User: The target is a DUF1269 domain-containing protein from Deinococcus.

Target sequence: MAQPALTRASRATVAVIGPRALLSEPLVAAPLRAALDDLGLHGVFSHELPVADVLKRAERMEQPRATAGDRELFGAVSLLGGKGAVKGFVFVSGARDGATASALSRLAERQHKPTLLLSVDGQVDFPELAAFRDRVTLGGAARPAPGGVDSAEGEGA

Starting minibinder: NDEEEEEIDKEDVREILAFLNDEQIRKVVSIYREYREGKNVRAILAQLLVFLDEEQWEFFVDMDDSELMRVLSALEEEYEKENQ

The two are predicted to dock like this:
Amino acid sequence: MAQPALTRASRATVAVIGPRALLSEPLVAAPLRAALDDLGLHGVFSHELPVADVLKRAERMEQPRATAGDRELFGAVSLLGGKGAVKGFVFVSGARDGATASALSRLAERQHKPTLLLSVDGQVDFPELAAFRDRVTLGGAARPAPGGVDSAEGEGA
Amino acid sequence: NDEEEEEIDKEDVREILAFLNDEQIRKVVSIYREYREGKNVRAILAQLLVFLDEEQWEFFVDMDDSELMRVLSALEEEYEKENQ
């Protein structure tokens, strides 16, 4: 029996973190937002956050030689990571921007909430987002340990 | 009745104003004024997330775009009346 794919009454909010220049590009932002909307997620994009608050959080970064872009990424994650309303993170980098992808991967490793790393190169479909939506709405915390114990047994539990 | 647009009840606006504190109301109105010309709902919501608590945020984020803009416009109008 299939359940409705979405509960229209409430959309989980997720953060979309990436370089300002990339996320400001309509050909990047519009398809990504549409894909999130189609999955019943509300995406808050880091370049649309209040810059002063992001930069204030970025002062916690103890890497004095970090670029302004890296500071903005760190600040956005720090700002939104403390919000109970934010249920997960989508980290977005350009396909040819390995440095940004590496920085975002390090930020993602520190998150307890579900994360997804996306590399964008002009596509309009994001097949990875459906699995991410499931992790955000299912909590993701119930992932079984390696070995698959008891999952198939159905035994008296 | 051929009214295609929903009008926001004054009582609903008053309830929203009571739901927010004075500082939040000022920020909401300021954000709306800054972004309304482009009807950039996404930017408005991103700004709101920072200073609203989770229950207040969920109240706004659950609105569709046109409803949100109508609510914000009504809040701005009430704010102007109170500050003349």

Expert: All structures and outcomes here are computed predictions, untested by experiment.

User: Does Q47F+L49W tend to improve or spoil binding?

Expert: It is predicted to spoil it badly. In the starting binder, Gln47 rests on target Pro50, while Leu49 nestles against target Val44, Leu80 and Val86. The variant has no reliable bound structure. Tryptophan may be too bulky for that hydrophobic patch, though Phe47 could also be responsible.

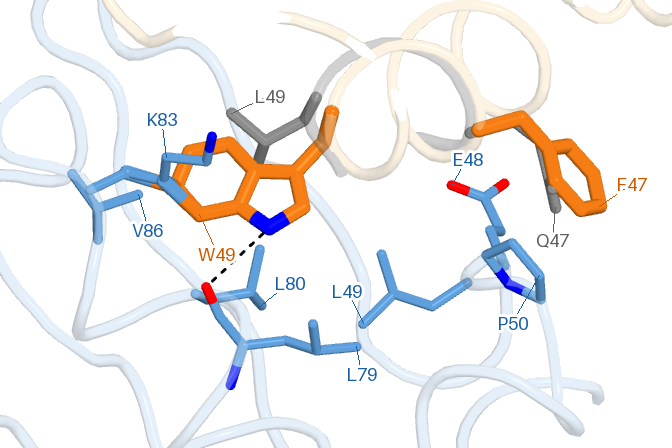
Q47F+L49W near target Pro50, Leu80 and Val86, with old side chains gray, new ones orange and target residues blue. Each close-up shows one of several predicted models, with close polar atoms joined by dashes; the discussion ignores those that don't recur across predictions.

User: Does N40R+A43E strengthen or weaken the complex?

Expert: Neither, by prediction. Binder Asn40 and Ala43 only graze target Glu48. Arg40 finds no lasting partner, and Glu43 lies against Glu48, a like charge. The starting design remains the current lead.

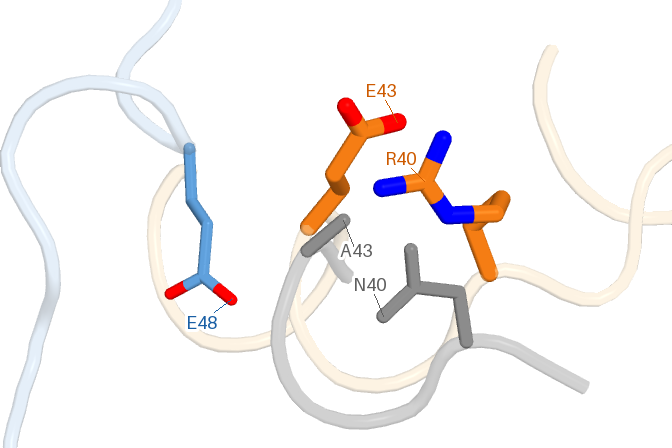
N40R+A43E beside target Glu48.

User: Would you keep V61L or drop it?

Expert: Keep it; predicted binding improves. Like valine, leucine at this helix 4 position touches target His42 and forms a backbone hydrogen bond with target Arg11. It also leans against Arg11, so its longer reach probably helps. This becomes the current lead.

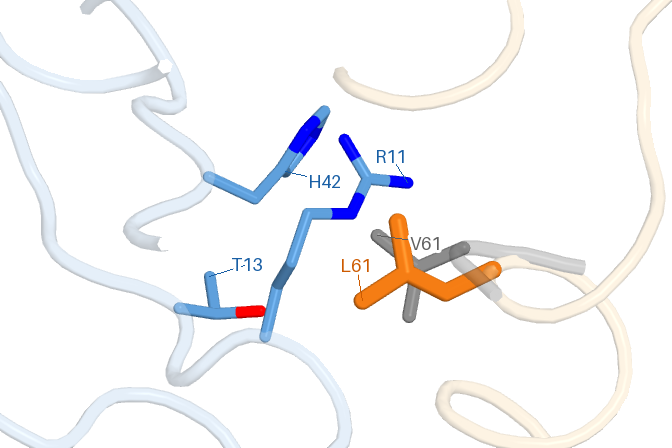
V61L with target Arg11, Thr13 and His42.

User: Tell me whether L49E tends to help or harm binding.

Expert: It is expected to harm it severely, and no dependable complex emerges. Glutamate puts a charge where binder Leu49 meets target Val44, Leu80 and Val86. Burying a carboxylate among nonpolar side chains is costly, which likely explains the loss.

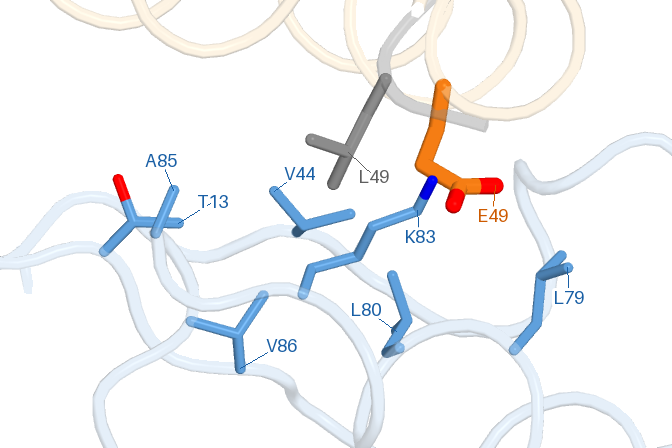
L49E among target Val44, Leu80 and Val86.

User: Does Q47H make the complex stronger or weaker?

Expert: Stronger, in the prediction, so it joins the current lead. Both glutamine and histidine at this helix 3 position rest on target Pro50. A flat ring may sit better against proline, but the contacts alone don't explain the gain.

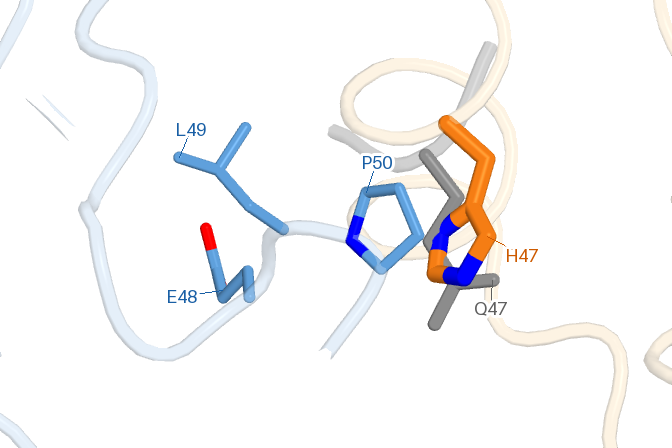
Q47H next to target Glu48, Leu49 and Pro50.

User: Should D12Y+A18K+D62R be kept or dropped?

Expert: Kept; modelled binding improves, and all three carry forward. Binder positions 12 and 18, in helix 1, have no stable target contact before or after. Asp62 brushes target Ser10, and Arg62 brushes target Arg8 as well. These faint contacts give no clear reason, and no single substitution can take the credit.

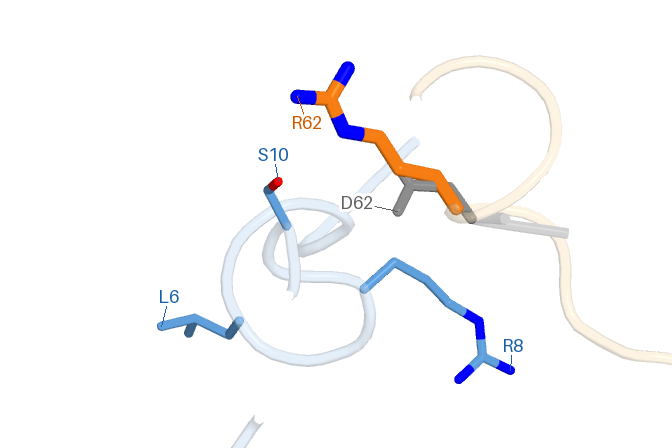
D62R near target Leu6, Arg8 and Ser10.

User: Does L52I+E54D tend to improve or spoil binding?

Expert: It seems to do neither in the model. Binder Ile52 keeps leucine's backbone hydrogen bond to target Lys83. Asp54 still lies on target Gly84 and Ala85, but trades glutamate's salt bridge with Lys87 for a hydrogen bond to Ala85's backbone.

Elsewhere, binder Tyr12 and Arg62 gain hydrogen bonds to the target's N-terminal backbone, while binder Leu49 loses target Val86 and binder Val50 loses its bond to Lys83. These shifts may cancel, and the current lead stands.

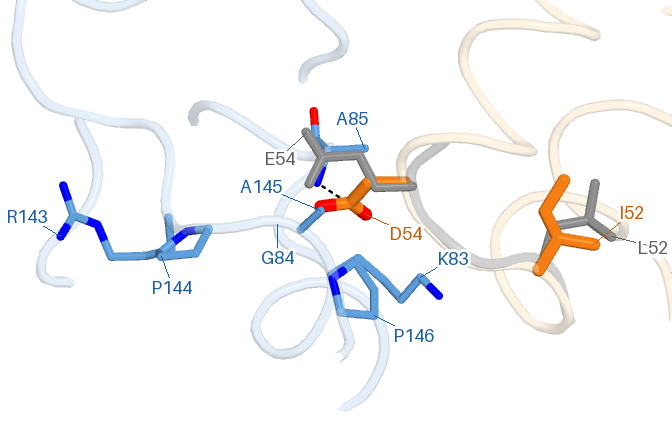
L52I+E54D near target Lys83, Gly84 and Ala85, with the old binder overlaid on the new pose.

User: Does V50R+F51Y+D64H strengthen or weaken the complex?

Expert: It is predicted to weaken it greatly, leaving no trustworthy placement. In the current lead, Val50 sits against target Pro50 and Leu79, Phe51 touches target Asp53, and Asp64 skims target Arg8. A long, charged arginine in valine's nonpolar site is my main suspect, but this step cannot separate the three.

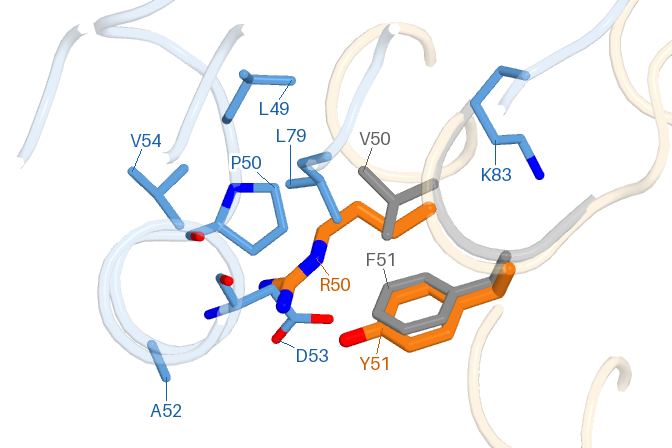
V50R+F51Y overlaid on the earlier pose, near target Pro50, Asp53 and Leu79.

User: Would you keep or drop E54L?

Expert: Either way; computed binding hardly shifts, so the current lead retains Glu54. Leucine still touches target Ala85 but gives up Gly84 and the salt bridge with Lys87. That charge pair therefore looks dispensable.

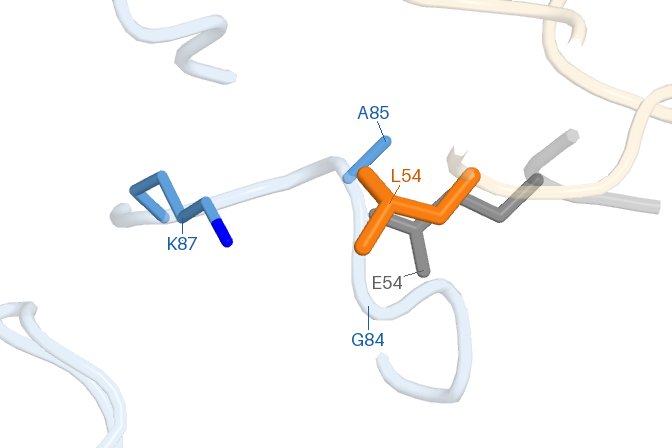
E54L beside target Gly84, Ala85 and Lys87.

User: Is L61Q likely to improve binding or spoil it?

Expert: Neither is predicted. Glutamine hydrogen-bonds to target His42, which leucine simply rests against, and also bonds to the backbone of target Arg11. Polar contacts apparently compensate for the lost packing, suggesting that reach matters more here than hydrophobicity. Leu61 stays.

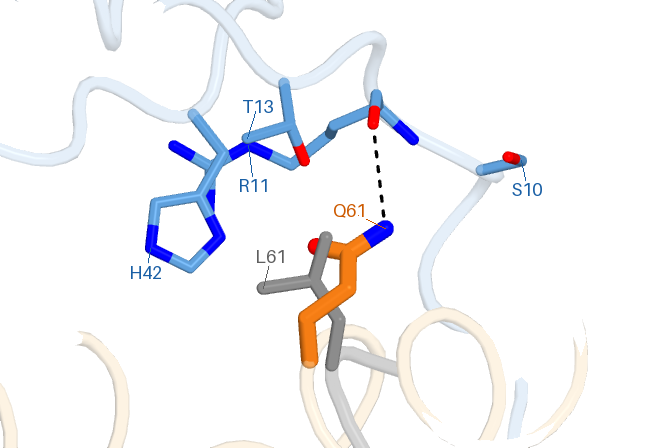
L61Q with target Arg11 and His42.

User: Does A46F+L49K+E54P make the complex stronger or weaker?

Expert: Much weaker, by prediction, with no credible docking. Phenylalanine adds bulk where binder Ala46 meets target Glu48. Lysine brings a charge to the patch around target Val44 and Leu80, and proline removes Glu54's salt bridge with target Lys87 and may disturb helix 4. Any could contribute, though L49E makes the lysine a natural suspect.

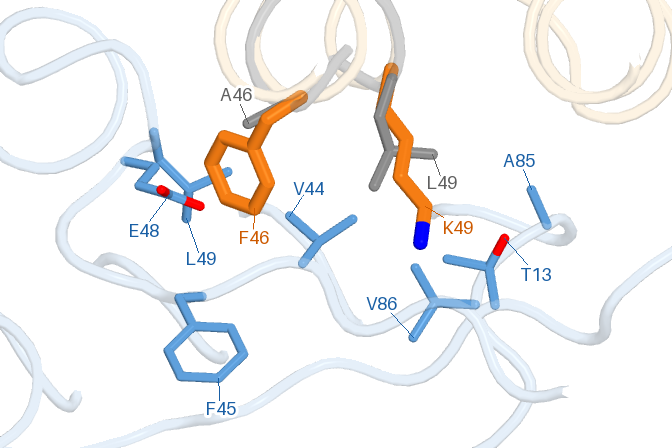
A46F+L49K overlaid on the earlier pose, near target Val44, Glu48 and Val86.

User: Keep or drop R42F+E54R+L61V?

Expert: Drop it; predicted binding suffers. Binder Phe42 still touches target Arg33 but loses arginine's salt bridge with target Glu48. Arg54 places a positive charge near target Lys87, turning attraction into likely repulsion. Val61 keeps target His42 but loses its bond to Arg11. That reverses an earlier gain, so it probably shares the blame.

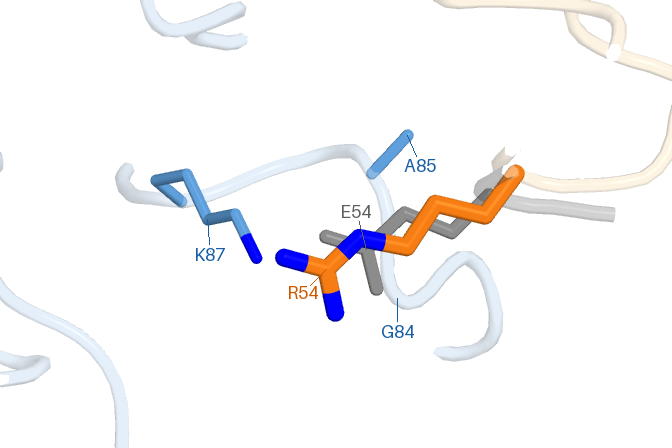
E54R near target Gly84, Ala85 and Lys87.

User: Does R42W tend to help or harm binding?

Expert: It seems to do neither in the prediction, so Arg42 stays. Tryptophan still lies against target Arg33, without the like-charge repulsion, but forfeits the salt bridge with target Glu48. Those effects may offset each other. Binder Glu54 also slips off target Gly84.

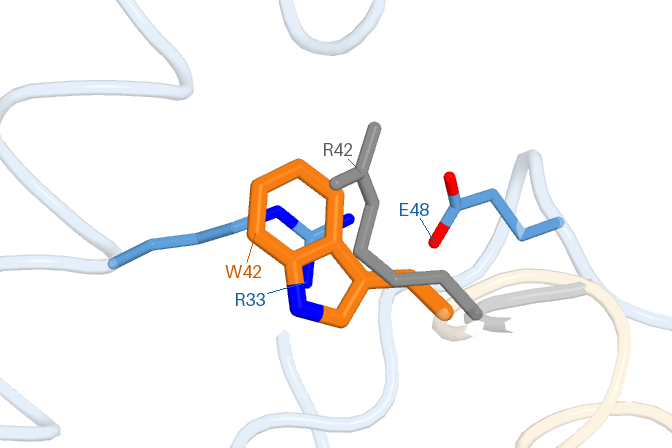
R42W with target Arg33 and Glu48.

User: Does R42F+V50K strengthen or weaken the complex?

Expert: It weakens the modelled complex sharply, and no reliable arrangement remains. Phenylalanine cannot form binder Arg42's salt bridge with target Glu48, and lysine replaces the valine nestled against target Pro50 and Leu79. Since position 42 tolerates tryptophan, the charge at position 50 is the likelier cause, though it is not tested alone.

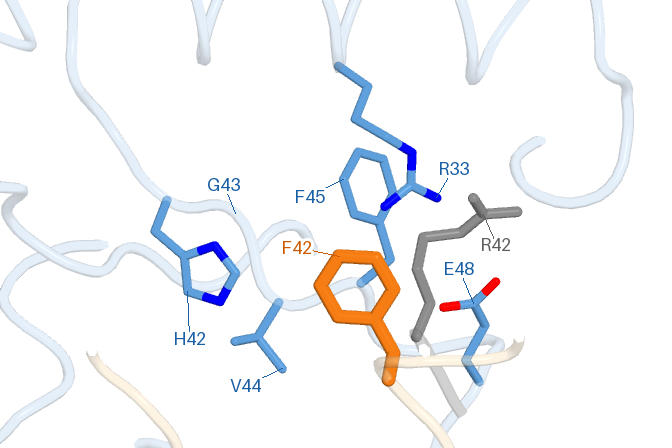
R42F near target Arg33 and Glu48.

User: Would you keep A46R+E54Q+E58W or drop it?

Expert: Drop it; predicted binding suffers heavily, with no convincing bound structure. In the current lead, Ala46 sits against target Glu48, Glu54 pairs with target Lys87, and Glu58 hydrogen-bonds to target Ser10. Position 54 can spare its charge, so I suspect crowding by Arg46 or Trp58, or the lost bond to Ser10.

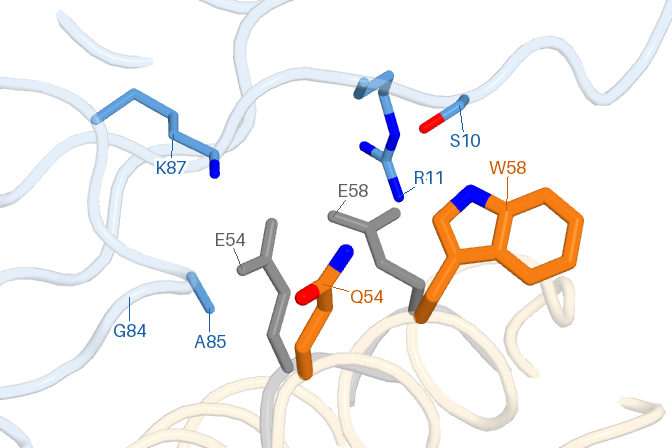
E54Q+E58W overlaid on the earlier pose, near target Ser10, Arg11 and Lys87.

User: Does E15Y+D64T tend to improve or spoil binding?

Expert: It is predicted to improve it, and both substitutions enter the current lead. Binder Glu15 has no lasting contact, whereas tyrosine spreads across target Met1, Ala2, Gln3 and Pro4. Thr64 rests on target Thr7, where aspartate only skims target Arg8.

Binder Glu11 also settles on target Pro4, Tyr12 hydrogen-bonds to the backbone of target Ala5, and Glu58 rests against target Ser10. A broader hold on the target's N-terminal stretch plausibly explains the gain, though neither substitution is isolated.

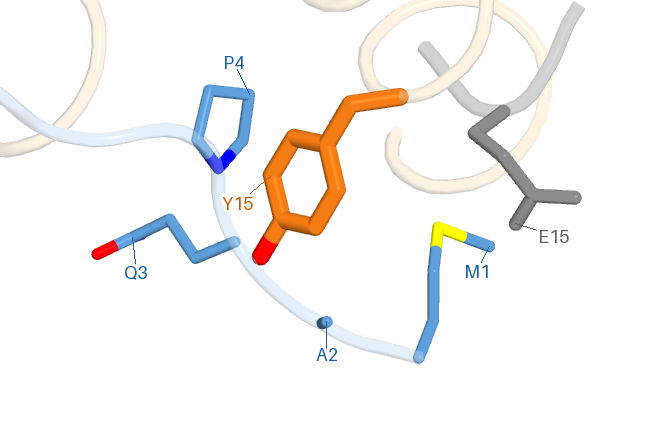
E15Y against target Met1, Ala2, Gln3 and Pro4.

User: Which design is best overall?

Expert: The one carrying D12Y+E15Y+A18K+Q47H+V61L+D62R+D64T. It is predicted to bind far better than the start, with a confidently modelled interface.

Final sequence: NDEEEEEIDKEYVRYILKFLNDEQIRKVVSIYREYREGKNVRAILAHLLVFLDEEQWEFFLRMTDSELMRVLSALEEEYEKENQ

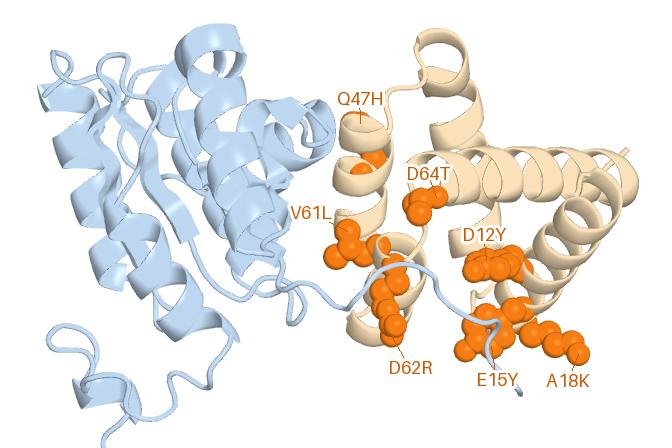
The final complex, with the target pale blue, the binder pale orange and side chains that differ from the start as orange spheres.

User: What does this target want from a binder?

Expert: The predictions favor a nonpolar core: binder Leu49 against target Val44 and Leu80, and Val50 against target Pro50 and Leu79. Backbone hydrogen bonds tie both, along with Leu52, to target Lys83. Binder Trp57, never varied, covers target Thr13, His42, Val44 and Ala85.

Around that core, they favor histidine at binder position 47, beside target Pro50, and something longer than valine at 61, where leucine or glutamine reaches target Arg11 and His42. The best design also holds the target's N-terminal stretch with aromatic Tyr12, Tyr15 and Phe59, plus Arg62 and Thr64. Binder positions 42 and 54 are more forgiving, each able to give up its salt bridge.

The clearest thing to avoid is a charge at binder position 49. Tryptophan there, a charge at 50, bulk at 46 or 58, and arginine or proline at 54 also look risky, although that evidence comes only from combined substitutions.